Engineer: The target is the S1 motif domain of polyribonucleotide nucleotidyltransferase from Clostridium beijerinckii.

Its sequence is: GEVYLGKVTKITTFGAFVEILPSKEGLVHISKLAKERVNKVEDVVSIGDEILVKVTEIDNQGRINLSRK

The starting binder is this nanobody: QVQLQESGGGLVQAGGSLRLSCTTSGFTDRNFIISWFRQAPGEEREFVGAIDRKIGKTDYADSVKGRFTISRDNAKNTFYLQMNSLKTEDTAVYYCAKSPIYADARDASEVDYWGQGTQVTVSS

In silico complex, binder last:
Amino acid sequence: GEVYLGKVTKITTFGAFVEILPSKEGLVHISKLAKERVNKVEDVVSIGDEILVKVTEIDNQGRINLSRK
Amino acid sequence: QVQLQESGGGLVQAGGSLRLSCTTSGFTDRNFIISWFRQAPGEEREFVGAIDRKIGKTDYADSVKGRFTISRDNAKNTFYLQMNSLKTEDTAVYYCAKSPIYADARDASEVDYWGQGTQVTVSS
Repeated sequence: GEVYLGKVTKITTFGAFVEILPSKEGLVHISKLAKERVNKVEDVVSIGDEILVKVTEIDNQGRINLSRK
Repeated sequence: QVQLQESGGGLVQAGGSLRLSCTTSGFTDRNFIISWFRQAPGEEREFVGAIDRKIGKTDYADSVKGRFTISRDNAKNTFYLQMNSLKTEDTAVYYCAKSPIYADARDASEVDYWGQGTQVTVSS
């Protein structure tokens, strides 16, 4: 549940990858990018943006689930 | 047990169409990605396309965009790959795959479960 100021590194159809620490990246799923419905990821974030994100889950493989909500 | 089973592969002439099915069972989560990858002899598995089950959006590799379409039938726990305007370079073993919604759908190393594969052969 920690909060980071992360940097958006990649935009995909399903969400945005955000670097939260050196060499550590997670995905903010499109459903977690805003309180309201988001039609396209690029409508609310761009590569290079610094956004506050919360770690909601880290799985057995180290994959990081992030939320902007 | 989580299982994915592909079907519908076969031999088809260039310019033709084929529909693959991925029948799923044993899933305990509702929010996941179903993706299709393919592998030609001597090559690594290549991303073809994906559907995000939570939001219903699809994503496609540039090489198949406009020719292939992914859909689902929730009543049958089945996902489809409709392949149109097939080319000889589409010849490969096609695999369906499951990954979590926070995975990079284009990255085969982030797949949690693979099907057995179905051969598609496109003749000239």

Where does it sit?

Analyst: All structures and binding effects here are computed predictions, not measurements. The modelled site spans target strands and loops, including aromatic Phe14, Phe17 and His29 and charged Lys10, Glu57, Asp59 and Arg63. Numbering runs sequentially along each chain, without an antibody scheme.

Engineer: How does Glu110Asp, in CDR3, alter the interaction?

Analyst: The predicted interaction is enhanced, and this variant becomes the parent sequence. Aspartate keeps a backbone hydrogen bond with target Arg63 but gives up glutamate's packing against it. The shorter acid may fit the loop better, though the contacts don't explain the gain.

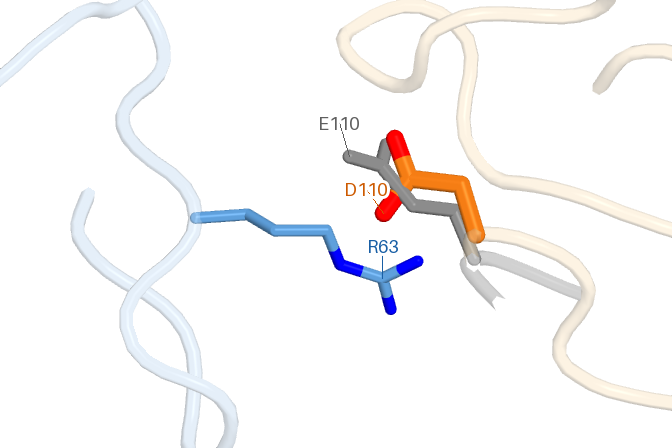
Glu110Asp beside target Arg63, with the old side chain gray, the new one orange and the target blue. These views use one predicted model apiece and draw its polar contacts as dashes; some don't hold up in repeat predictions, and the text doesn't count them.

Engineer: Suppose I claim Lys54Asp/Asp110Glu binds better than the parent sequence. Do you agree?

Analyst: I disagree; predicted binding is about equal, so neither mutation is kept. In CDR2, Asp54 removes a positive charge near target Lys32 but loses a hydrogen bond to target Ser31. Glu110 retains the backbone bond to target Arg63. Relieved repulsion may offset the return to glutamate.

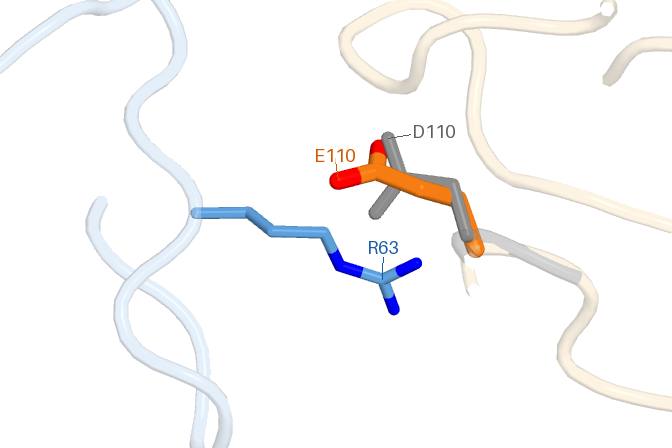
Asp110Glu with target Arg63.

Engineer: Imagine changing only Tyr102Ser in CDR3. How does affinity compare?

Analyst: Expected affinity is lower, so tyrosine stays. It lies against target Glu57, Asp59, Arg63 and Asn65 and hydrogen-bonds to that aspartate. Serine only grazes this patch, probably being too small to cover it, and binder Asp110 loses its backbone bond.

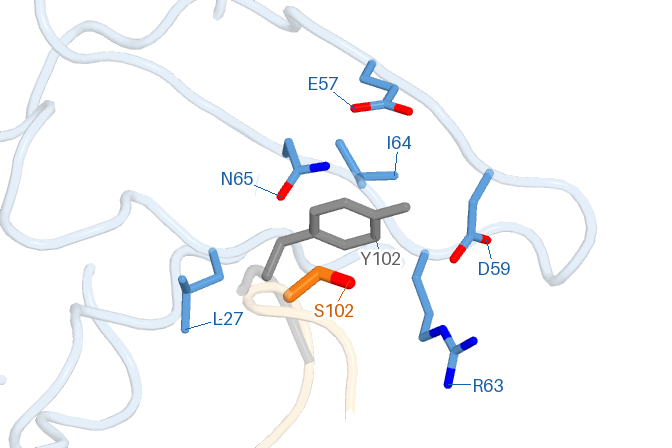
Tyr102Ser among target Leu27, Glu57, Asp59, Arg63, Ile64 and Asn65.

Engineer: Would Asp52Trp, in CDR2, help or hurt?

Analyst: It is predicted to hurt badly and is dropped. Binder Asp52 rests against target Phe14 and hydrogen-bonds to target His29. With tryptophan, the nanobody cannot be placed reliably, so crowding and loss of that polar partner are only plausible explanations.

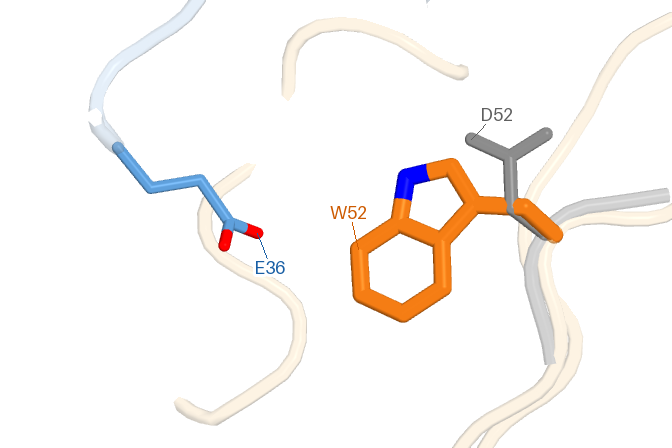
Asp52Trp with target Glu36, the old binder overlaid on the new pose.

Engineer: What does Arg53Trp/Lys57Leu/Ile101Tyr do to the interaction?

Analyst: It strengthens the modelled interaction, and all three mutations enter the parent sequence. In CDR2, position 53 has no stable target contact either way. Leu57 keeps lysine's contacts with target Thr13, Phe14 and Ile30, without its hydrogen bond to the target Asn39 backbone. In CDR3, Tyr101 still meets target His29 and adds packing and a hydrogen bond with target Asn65. No single mutation can take the credit.

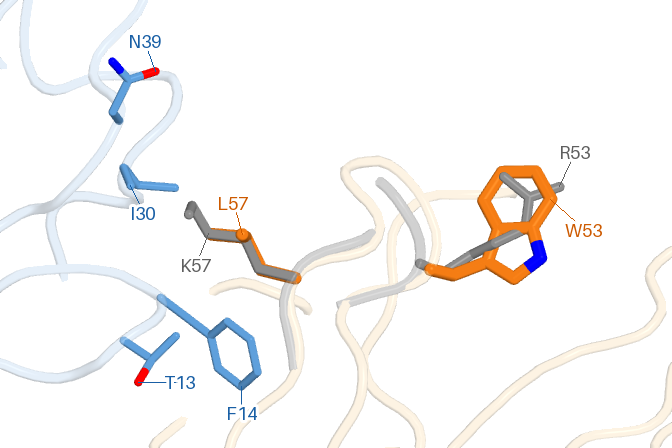
Lys57Leu and Arg53Trp, with target Thr13, Phe14, Ile30 and Asn39.

Engineer: Agree or disagree: Tyr102Ser/Asp110Glu is a better binder than this parent sequence.

Analyst: Disagree; predicted binding is far worse, and the pair is discarded. Of tyrosine's broad target patch, Ser102 reaches only Arg63, while Glu110 makes no lasting contact. Binder Tyr101 also loses target Asn65, suggesting that the disturbance spreads along CDR3.

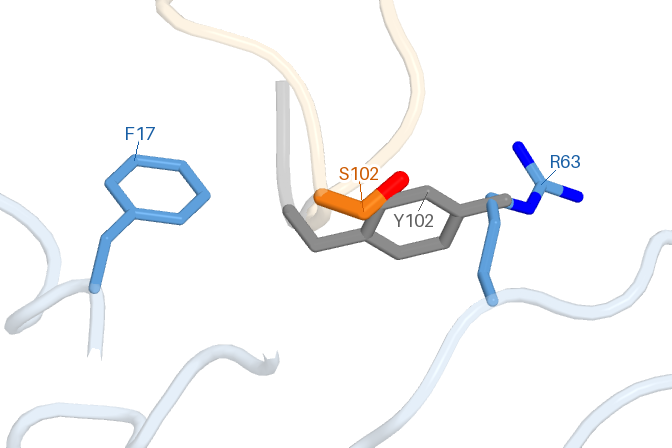
Tyr102Ser with target Phe17 and Arg63, the old binder overlaid on the new pose.

Engineer: Picture a variant with Ala50Phe/Asp59Gln in the binder's CDR2. Where does its affinity fall?

Analyst: Far below the parent sequence's, by prediction, so neither stays. Both original residues touch target Phe14, and binder Asp59 also hydrogen-bonds to target Thr13. The variant has no dependable placement. A ring replacing alanine may crowd the site, but the two effects aren't separated.

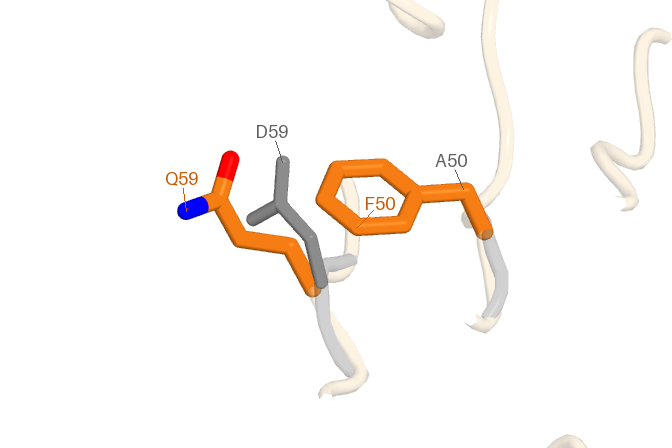
Asp59Gln and Ala50Phe, the old binder overlaid on the new pose.

Engineer: Does Tyr102Phe help or hurt?

Analyst: Neither, really, in the prediction, and tyrosine remains. Phenylalanine loses the hydrogen bond to target Asp59 but covers the same patch, plus target Ile64. Set beside serine, this suggests that the ring matters more than the hydroxyl.

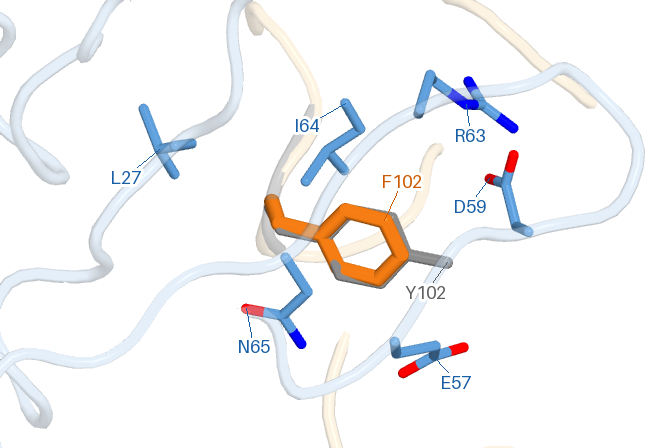
Tyr102Phe among target Leu27, Glu57, Asp59, Arg63, Ile64 and Asn65.

Engineer: How does Thr58Ile/Tyr101Leu change the interaction?

Analyst: The computed interaction is greatly diminished, so the parent sequence stands. CDR2 position 58 only brushes target Thr13 and Phe14, before and after. Leu101 keeps target His29 but loses target Asn65, and binder Asp59 loses its hydrogen bond to target Thr13. Either mutation could be responsible.

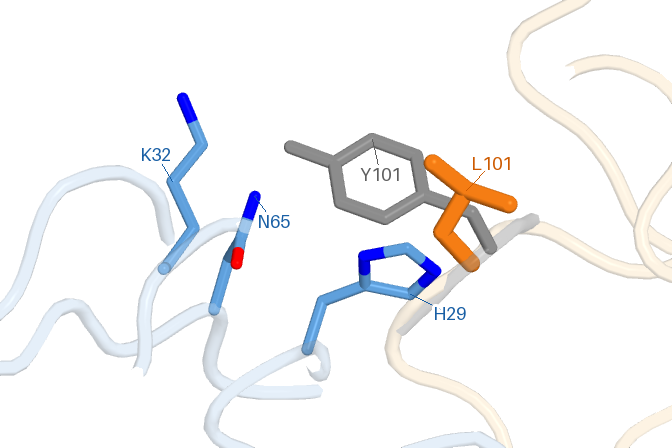
Tyr101Leu with target His29, Lys32 and Asn65.

Engineer: Say Ile33Met/Asp104Val improves on the parent sequence. Would you agree?

Analyst: No; it is expected to bind far worse and is set aside. Met33 in CDR1 still touches target Phe14. In CDR3, Val104 trades a salt bridge with target Lys10 and contact with target Phe17 for target Thr12, and the nanobody shifts. Losing the charge pair is a plausible cause, though methionine may contribute.

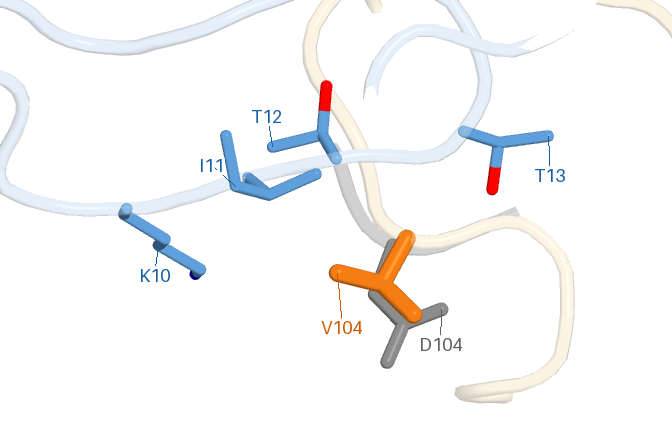
Asp104Val with target Lys10, Ile11, Thr12 and Thr13, the old binder overlaid on the new pose.

Engineer: If the only difference is Ala50Trp/Pro100Gln/Tyr102Gln, how does affinity compare?

Analyst: Predicted affinity is much lower, and none is kept. In the parent sequence, Ala50 meets target Phe14, while Pro100 and Tyr102 both lie against target Arg63. No trustworthy arrangement emerges for the variant. Added bulk in CDR2 and flexible amides replacing CDR3 rings could each spoil the fit.

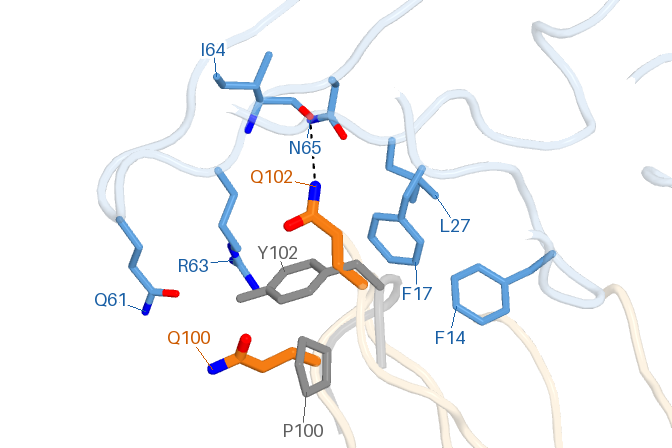
Tyr102Gln and Pro100Gln with target residues including Leu27, Gln61, Arg63 and Asn65, the old binder overlaid on the new pose.

Engineer: Is Arg30Ser, in CDR1, a help or a hindrance?

Analyst: A large predicted hindrance, so arginine stays. Neither residue contacts the target consistently, yet the nanobody moves: its Asp59 loses the hydrogen bond to target Thr13, and its Pro100 leaves target Arg63. Arginine may support the binder's loop shape; direct contacts don't explain the result.

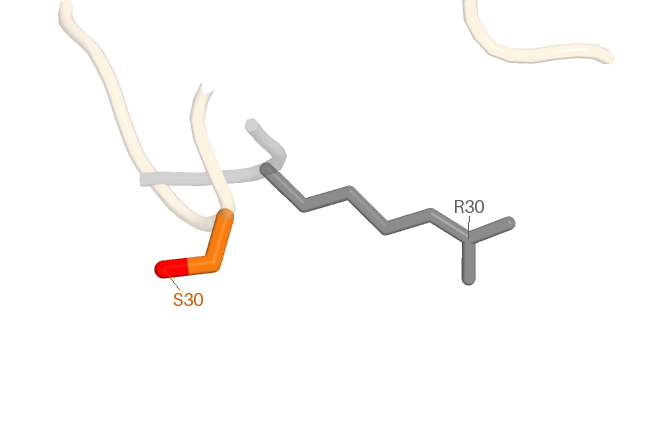
Arg30Ser, the old binder overlaid on the new pose.

Engineer: What effect does Tyr101Ile have on the interaction?

Analyst: The predicted interaction is essentially unaltered, and tyrosine is retained. Isoleucine keeps target His29 and loses target Asn65, so the latter contact appears dispensable. Its loss alone therefore seems unlikely to explain Thr58Ile/Tyr101Leu, where leucine's shape or Ile58 may matter.

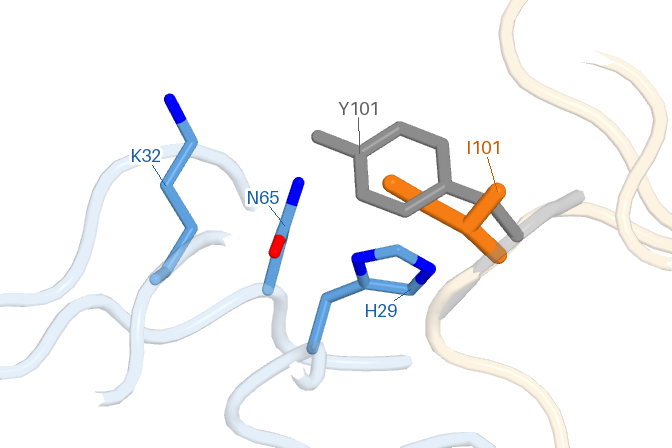
Tyr101Ile with target His29, Lys32 and Asn65.

Engineer: My claim is that Lys54Leu/Ile55Thr binds better than the parent sequence. Agree or disagree?

Analyst: Agree, it is predicted to bind better, and both mutations carry forward. Lys54 has no persistent contact in the parent sequence, whereas Leu54 skims target His29 and Ser31. Thr55 touches that histidine more lightly than isoleucine does, and binder Asp52 now settles against it. Removing positive charge near target Lys32 or making room for Asp52 could help.

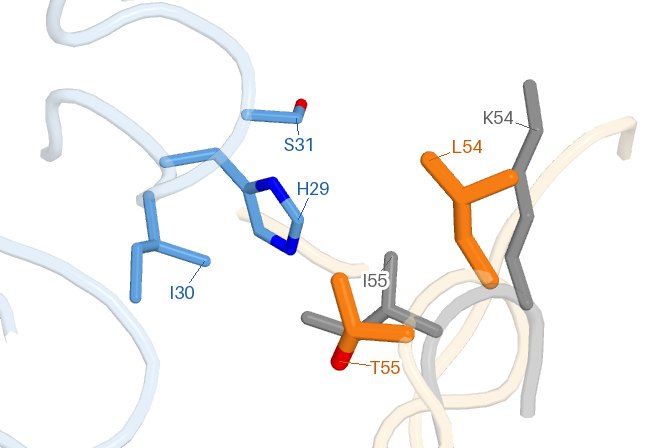
Ile55Thr and Lys54Leu with target His29, Ile30 and Ser31.

Engineer: Imagine adding Leu57Ser/Tyr102Ser. What happens to affinity?

Analyst: Computed affinity falls sharply, so both are rejected. Binder Leu57 lies against target Phe14 and Ile30, whereas Ser57 hardly reaches the surface. Ser102 keeps target Arg63 and gains a backbone hydrogen bond with target Asn65, but loses target Leu27, Glu57 and Asp59. Shrinking both side chains probably strips packing from both loops.

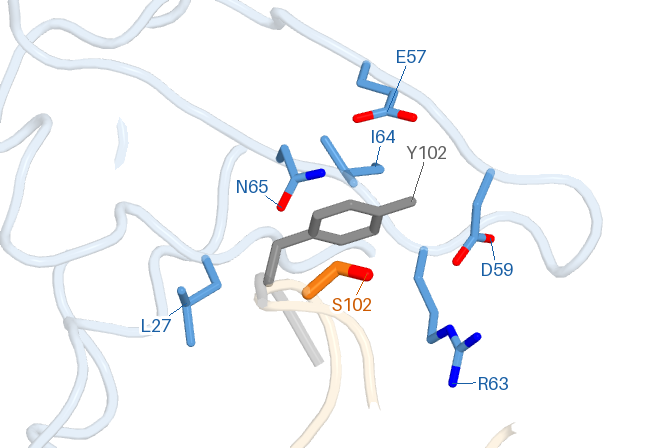
Tyr102Ser with target Leu27, Glu57, Asp59, Arg63, Ile64 and Asn65.

Engineer: Which design is best overall?

Analyst: Arg53Trp/Lys54Leu/Ile55Thr/Lys57Leu/Ile101Tyr/Glu110Asp, which has a confidently modelled interface and is predicted to bind far better than the starting nanobody.

Its sequence is: QVQLQESGGGLVQAGGSLRLSCTTSGFTDRNFIISWFRQAPGEEREFVGAIDWLTGLTDYADSVKGRFTISRDNAKNTFYLQMNSLKTEDTAVYYCAKSPYYADARDASDVDYWGQGTQVTVSS

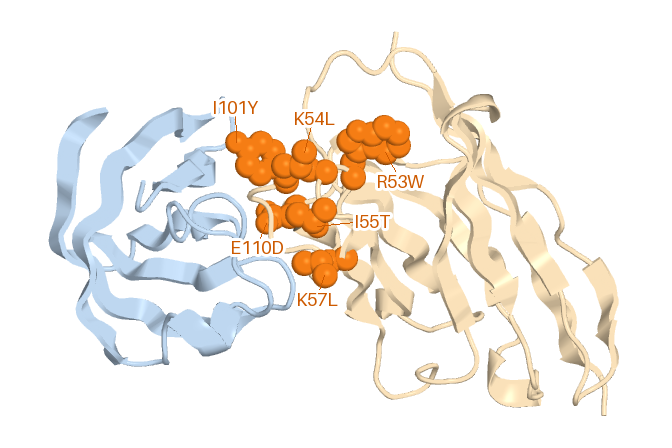
The final complex, with the target pale blue, the binder pale orange and side chains differing from the start as orange spheres.

Engineer: What does this target want from a binder?

Analyst: In CDR3, the predictions favor an aromatic ring at 102, either tyrosine or phenylalanine, covering target Leu27, Glu57, Asp59, Arg63 and Asn65. They prefer aspartate to glutamate at 110 and accept tyrosine or isoleucine at 101. The best model also pairs binder Asp104 with target Lys10, and binder Pro100 and Asp112 with target Arg63, though no variant isolates their contributions.

Around target Phe14 and His29, the predictions favor small, polar Asp52 on the binder, accompanied by its Ile33, Ala50, Leu57, Asp59 and Ala105, with uncharged Leu54 and Thr55 favored as a pair. They argue against bulky rings at binder position 52 and possibly 50, serine at 102, and swapping Arg30 for serine, even though that arginine has no lasting hold on the target.